Client: The target is a PIN domain-containing protein from Burkholderiales, possibly just one domain of it.

Target sequence: MTSPLLRPALCVLDTQVLLDWALFDDPRVRPWAEAIQRGSVRWIYCAAMQVEALRVVHYPALARRFDPQASADKLADCFARWGQCCATPPTQHCLVCADPDDQMFLDLALAQHAANLLSRDRAVLQLARRARPLGLHIGPPESASAPG

Starting minibinder: GLSADQKEIFHELRRELWELNDRRVARAERRYARRSRRGGSRRSRARARRRIRRRGKERYYELPIIVEELLEALQ

This is the structural model for those sequences.
Amino acid sequence: MTSPLLRPALCVLDTQVLLDWALFDDPRVRPWAEAIQRGSVRWIYCAAMQVEALRVVHYPALARRFDPQASADKLADCFARWGQCCATPPTQHCLVCADPDDQMFLDLALAQHAANLLSRDRAVLQLARRARPLGLHIGPPESASAPG
Amino acid sequence: GLSADQKEIFHELRRELWELNDRRVARAERRYARRSRRGGSRRSRARARRRIRRRGKERYYELPIIVEELLEALQ
């Protein structure tokens, strides 16, 4: 039980890391998935991230491998059971991503003071050094230990 | 389905293909910037760069599928 004075750290997942967990069962994401499921870390998201994940499962190769409706249902369940929906964050000018489509992940992580943004995207990873003084670790799932 | 050994190879190949795709996108962006230096509006150039990134991102999301199909074909 988490007291009002003790809260799990927050994490943000980019879309590919979420799909690695929800669709591909990537062993490198598994420690983070388990930590989220047991409440050791809290995964946060906003509506735009949910919209993007649902759009991506309709890309041709993904739709060929996984039924798009089944993927959408699985993602909706994953968000509802394990994620915490937050309000759309304001744009964070201290970390500007070269790919505007990825700015929302940085904005939410900074607005909510998340400890980790998990990503494999080069545009996001390029900000890791600048994010560190702001208290944010940016890296792929294997680059940090999932909280115990 | 993939065996335990094939799953390990699958994730290693995914990682290598991500890095290759990322370099490919970076090269395409640089190549486009060189060709467009003398023409085009700022809006048109931004739109073209966004298209290059989006195509790379589509492959990034689809790479696990491609690797899985390759490994299954080798069985």

Consultant: All the structures and binding effects discussed here are predicted by computation rather than measured.

Client: What happens if the binder takes histidine 11 to lysine, arginine 50 to threonine and glutamate 69 to asparagine?

Consultant: That candidate scores below the starting design, which remains the incumbent. Originally, His11 in helix 1 rests against the target's Asp26 and Pro27. In helix 2, Arg50 grazes the target's Pro100 and Asp101, and Glu69 forms a salt bridge with its Arg64. The candidate has no reliable predicted placement, and no single mutation can be blamed.

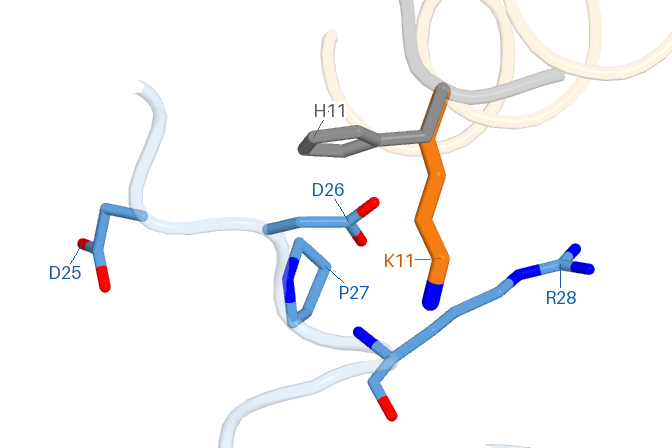
Histidine 11 to lysine, overlaid on the earlier pose near Asp26 and Pro27, with the old side chain gray, the new one orange and target residues blue. The close-ups each come from a single predicted structure, whose polar contacts are dashed; the discussion ignores those that don't recur across predictions.

Client: What about isoleucine 65 to proline?

Consultant: It is predicted to bind much more weakly. Ile65, in helix 2, nestles among the target's Phe24, Ala61, Leu62, Arg65 and Phe66, whereas the proline version finds no dependable pose. Proline lacks the backbone hydrogen a helix needs, so it probably distorts the helix at this largely hydrophobic patch.

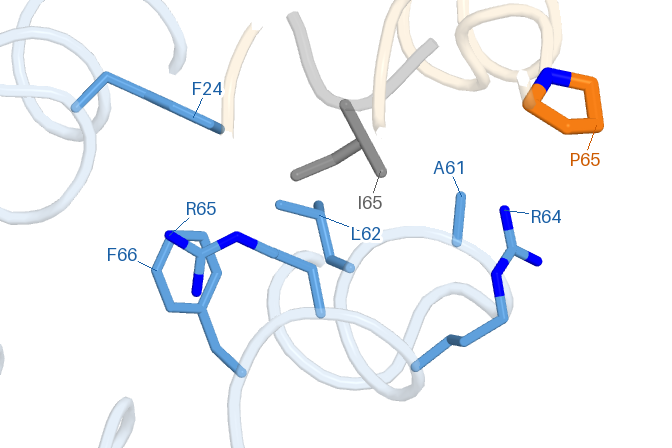
Isoleucine 65 to proline, overlaid on the earlier pose near the target's Phe24, Leu62 and Phe66.

Client: And alanine 46 to arginine?

Consultant: The predicted effect is positive, and this becomes the incumbent. Neither side chain at this helix 2 position holds a steady contact with the target, so the contacts leave the gain unexplained.

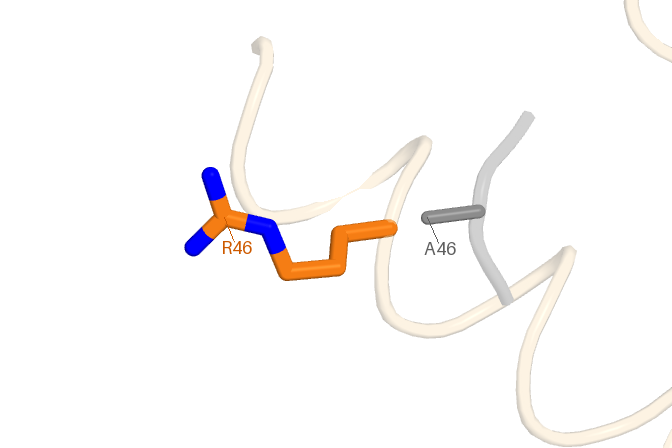
Alanine 46 to arginine, with no target residue close enough to draw.

Client: With Arg46 in place, how does aspartate 22 to glutamine fare?

Consultant: It is predicted to boost binding greatly and is carried forward. Asp22, in helix 1, forms a salt bridge with the target's Arg122. Gln22 gives that up but still lies against Arg122, and it hydrogen-bonds to the backbone of both Arg120 and Arg122. The binder's Trp18 also gains a hydrogen bond to the Arg120 backbone. A longer, neutral amide that can donate as well as accept hydrogen bonds seems to suit this stretch of target backbone.

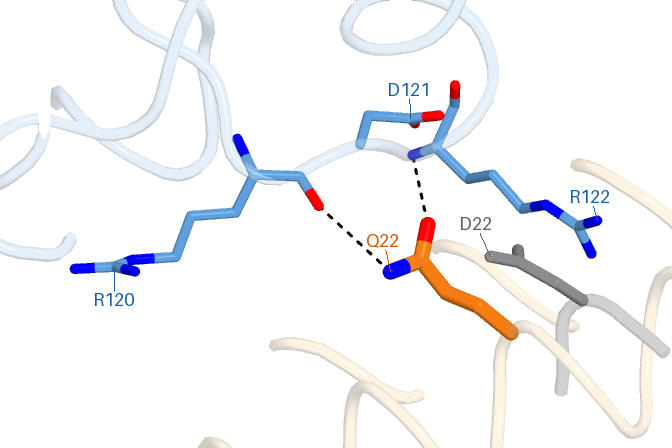
Aspartate 22 to glutamine beside the target's Arg120, Asp121 and Arg122.

Client: What does isoleucine 65 to methionine do?

Consultant: This one scores below the incumbent. Ile65 now touches the target's Ala61 and Arg65, and methionine extends that to Phe24, Leu62 and Phe66. However, the binder's Trp18 and Gln22 lose their hydrogen bonds to the Arg120 backbone. The longer side chain may improve local packing at the expense of the fit elsewhere.

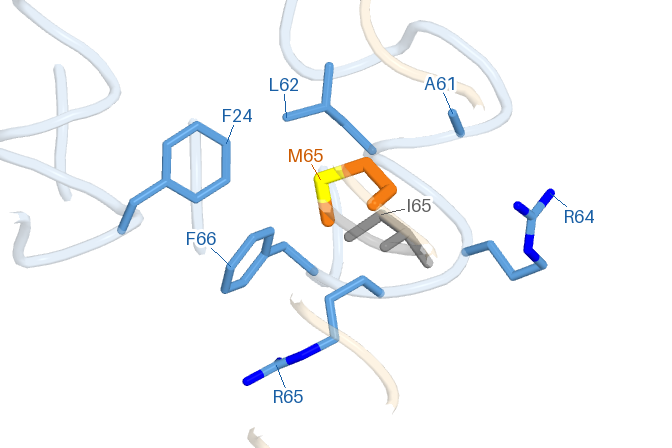
Isoleucine 65 to methionine near the target's Phe24, Ala61, Leu62 and Phe66.

Client: Suppose we combine arginine 15 to leucine, arginine 53 to tyrosine and isoleucine 65 to methionine?

Consultant: Together they are predicted to diminish binding. In helix 1, Leu15 keeps the arginine's packing against the target's Arg28 and Arg120 but loses its salt bridge to Asp26. In helix 2, Tyr53 lies on the target's Ala98 and Asp99 without the former salt bridge to Asp99, and Met65 adds contact with Phe24. The lost charge pairs may matter, but this candidate cannot separate their effects.

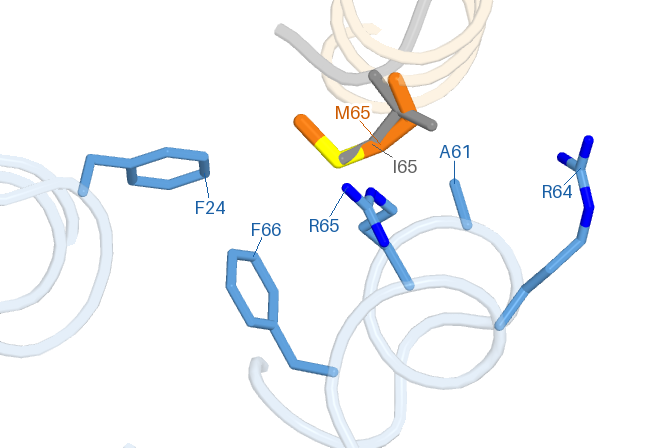
Isoleucine 65 to methionine in the combined candidate, near the target's Phe24, Ala61 and Arg65.

Client: And arginine 53 to tyrosine alone?

Consultant: The predicted effect is strongly negative. The ring again touches the target's Ala98 and Asp99, but it cannot replace arginine's charge pairing with Asp99, a likely cost in this incumbent. The binder's Tyr60 also loses its contacts with the target's Asp20 and Arg120. The drop is larger than for the preceding combination, so these effects do not simply add up.

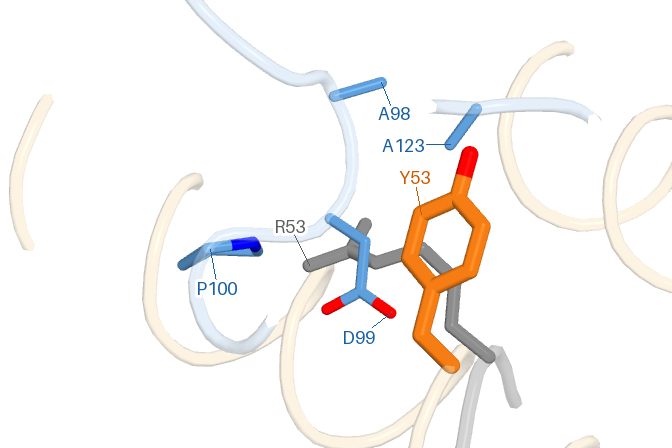
Arginine 53 to tyrosine beside the target's Ala98 and Asp99.

Client: How about glutamine 22 to methionine?

Consultant: The candidate is predicted to bind more weakly. Methionine still rests against the target's Arg122, but the hydrogen bonds to the Arg120 and Arg122 backbone disappear. Since the side chains are similar in size, the amide is probably what makes the difference.

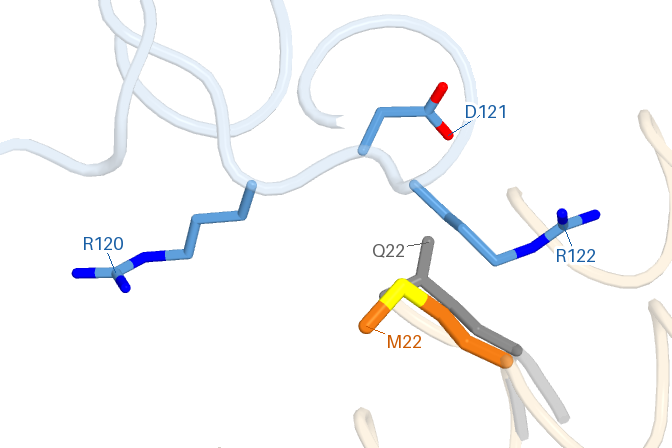
Glutamine 22 to methionine beside the target's Arg120 and Arg122.

Client: What comes of arginine 15 to leucine, glutamate 58 to glutamine and isoleucine 65 to methionine?

Consultant: That set scores far below the incumbent. Leu15 again forfeits the salt bridge to the target's Asp26. Gln58, in helix 2, sits against the target's Tyr59 just as glutamate does, and Met65 spreads across the patch around Phe24. The binder's Tyr60 also lets go of Asp20 and Arg120. How much each mutation contributes is unclear.

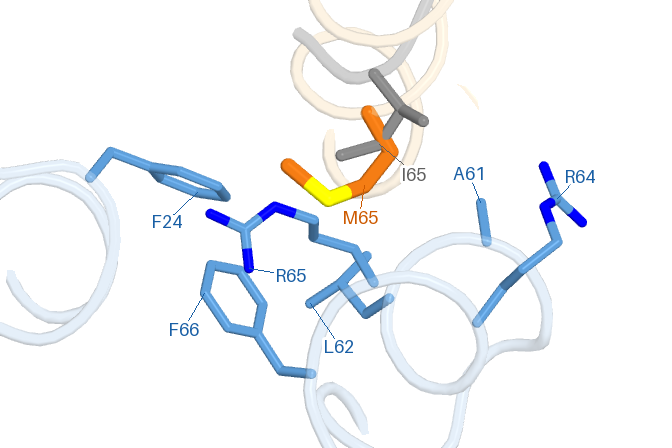
Isoleucine 65 to methionine within this set, near the target's Phe24, Leu62 and Phe66.

Client: What about alanine 4 to proline?

Consultant: Predicted binding is essentially unchanged, so the incumbent stays. Neither residue makes lasting contact with the target. The position is near the beginning of helix 1, where proline is generally easier to accommodate than deeper in a helix.

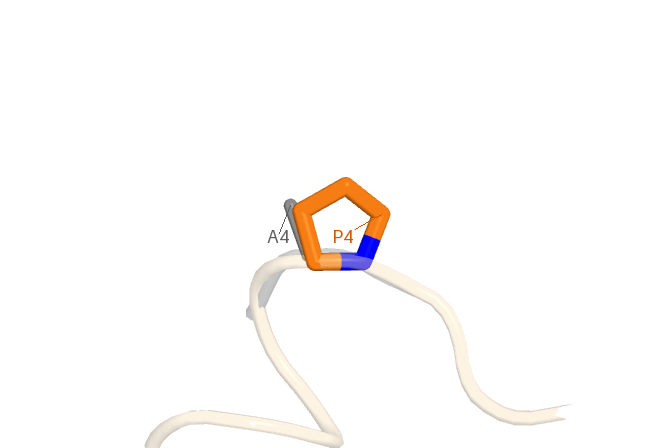
Alanine 4 to proline, with no target residue within drawing range.

Client: And arginine 15 to leucine by itself?

Consultant: It is predicted to diminish binding sharply. Leucine preserves the packing against the target's Arg28 and Arg120 and removes a positive charge from their vicinity, which might seem helpful. But it loses the salt bridge to Asp26, and the binder's Tyr60 and Tyr61 lose hydrogen bonds to the target's Asp20 and Gln16 respectively. The attraction to Asp26 apparently outweighs the nearby repulsion.

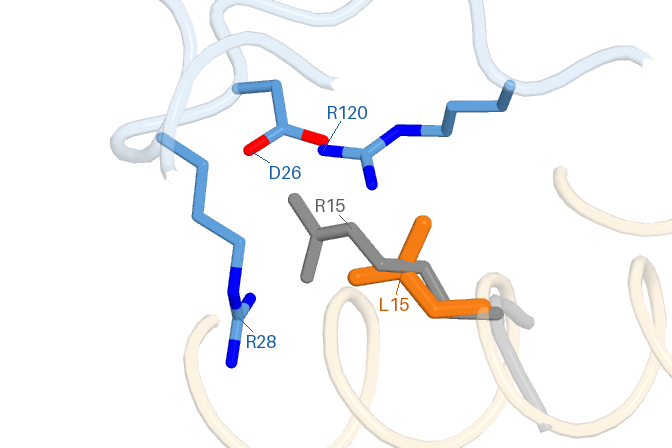
Arginine 15 to leucine among the target's Asp26, Arg28 and Arg120.

Client: How does arginine 53 to histidine compare?

Consultant: It scores well below the incumbent, a large loss. Histidine still touches the target's Asp99, but it is shorter and mostly uncharged, and the salt bridge vanishes. As with tyrosine alone, simple contact seems a poor substitute for charge pairing in this design.

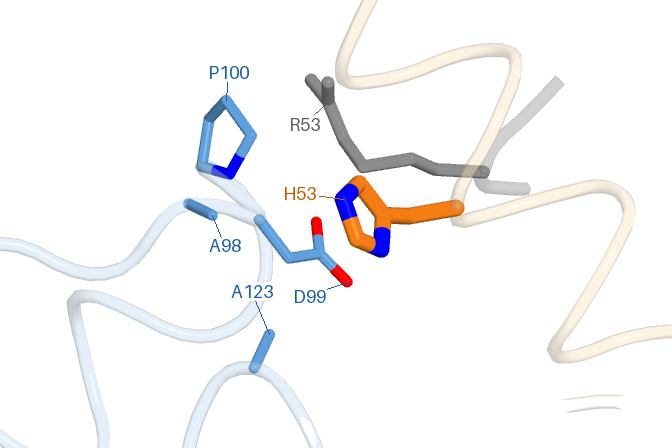
Arginine 53 to histidine near the target's Ala98, Asp99 and Pro100.

Client: What about glutamine 22 to arginine?

Consultant: The predicted effect is heavily negative. Glutamine's backbone hydrogen bonds give way to a complex that cannot be placed with confidence. A bulky positive side chain beside the target's Arg120 and Arg122 could cause repulsion or crowding, though there is no trustworthy pose to confirm either.

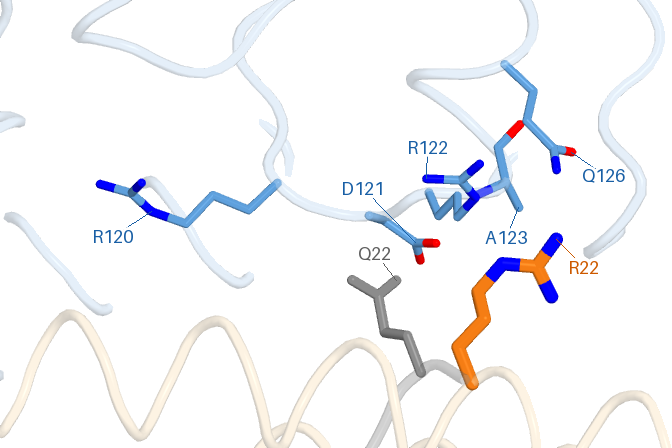
Glutamine 22 to arginine near the target's Arg120, Asp121 and Arg122.

Client: What happens with arginine 53 to tyrosine, glutamate 58 to glutamine and proline 64 to threonine?

Consultant: This candidate is predicted to bind more tightly and becomes the incumbent, with all three mutations kept. Tyr53 gives up the salt bridge to the target's Asp99 but now touches Ala123 as well as Ala98 and Asp99. Gln58 stays on the target's Tyr59, and Thr64, like the proline, rests on its Phe24. The binder's Glu12 and Arg15 gain salt bridges to the target's Arg28 and Asp20 respectively, while Gln22 loses its bond to the Arg120 backbone.

Removing a proline from helix 2 may let the binder settle differently, which could explain why tyrosine is now tolerated. No candidate isolates that mutation, however, so the credit belongs to the combination.

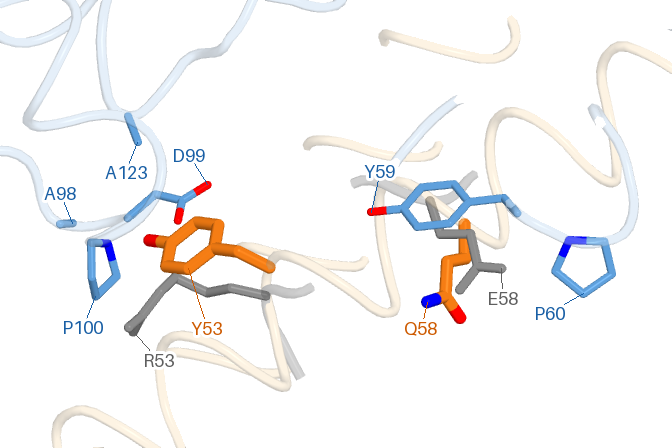
Arginine 53 to tyrosine and glutamate 58 to glutamine, near the target's Tyr59, Ala98, Asp99 and Ala123.

Client: From there, what does tyrosine 60 to glycine do?

Consultant: The predicted effect is neutral, and the mutation is not kept. In this incumbent, Tyr60 in helix 2 only brushes the target's Gln16, and glycine makes no steady contact. Helix 1 exchanges some contacts with the target's Phe24 and Asp20 for others with Asp26 and Asp121. The ring appears dispensable in this arrangement.

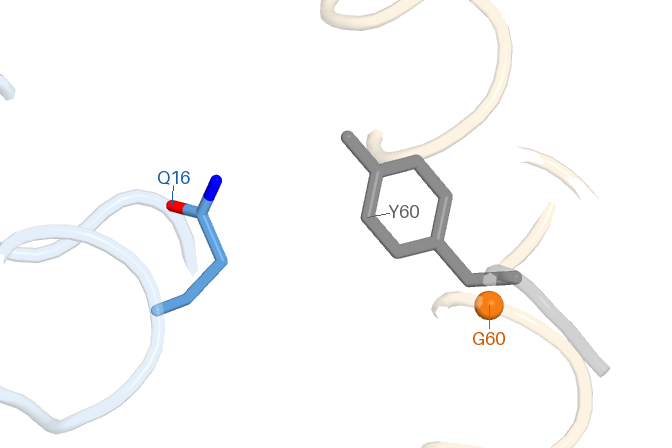
Tyrosine 60 to glycine near the target's Gln16.

Client: And isoleucine 9 to leucine?

Consultant: It scores level with the incumbent, which stays. This conservative swap in helix 1 involves no persistent target contact before or after.

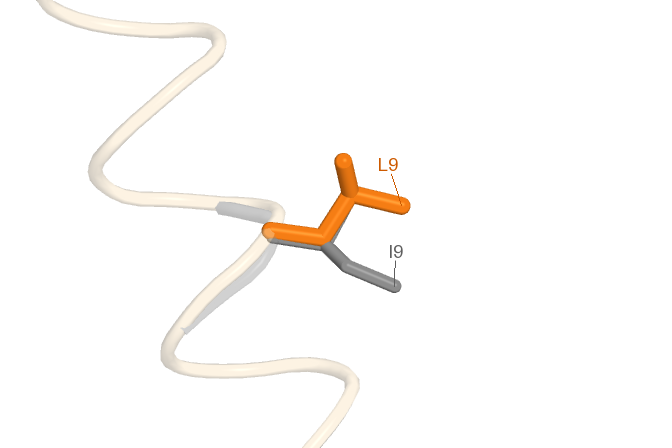
Isoleucine 9 to leucine, with no target residue near enough to show.

Client: What about arginine 47 to alanine?

Consultant: Predicted binding is about the same, so the arginine remains. Neither side chain at this helix 2 position engages the target steadily, and the charge seems to matter little here.

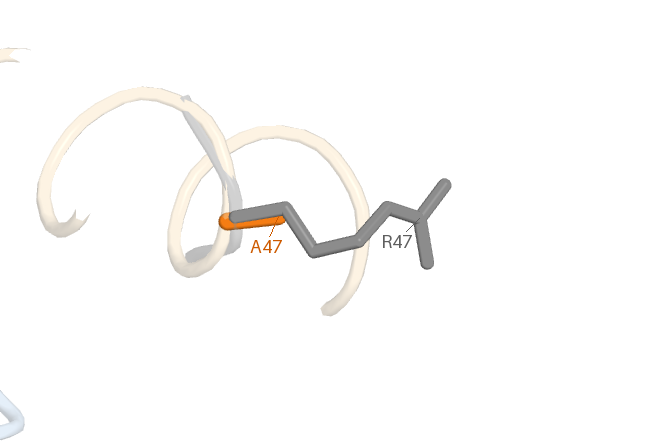
Arginine 47 to alanine, with no target residue close enough to appear.

Client: Which design is best overall?

Consultant: The one carrying Gln22, Arg46, Tyr53, Gln58 and Thr64. It scores far above the starting design, and its interface is predicted with confidence.

Final sequence: GLSADQKEIFHELRRELWELNQRRVARAERRYARRSRRGGSRRSRRRARRRIYRRGKQRYYELTIIVEELLEALQ

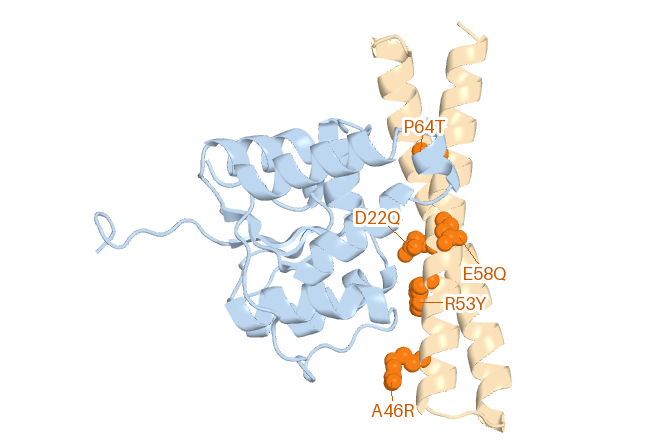
The whole final complex, with the target pale blue, the binder pale orange and side chains that differ from the start as orange spheres.

Client: So what does this target want from a binder?

Consultant: In helix 1, the predictions favor positive side chains facing the target's Asp20 and Asp26, supplied by Arg14 and Arg15. They also favor a neutral amide at binder position 22, which hydrogen-bonds to the target's Arg122 backbone while the binder's Trp18 bonds to that of Arg120.

In helix 2, the modelled interface places Arg50, Arg54 and Lys57 against the target's acidic Asp99, Asp101, Asp102 and Asp121, and Arg46 now rests on its Pro100. Further along, the binder's Tyr61 and Ile65 provide hydrophobic packing around the target's Phe24, while Glu68 and Glu69 pair with the target's Arg65 and Arg64. Most of these residues are never mutated individually, so their importance is inferred from their contacts. Position 53 depends on context: arginine is favored over tyrosine or histidine as a lone change, yet tyrosine is part of the best design alongside Gln58 and Thr64.

The predictions argue against leucine at binder position 15, aspartate, methionine or arginine at 22, and proline or methionine at 65. Touching more of the target does not by itself improve predicted binding, so each side chain is best judged by its chemistry and by what happens across the rest of the interface.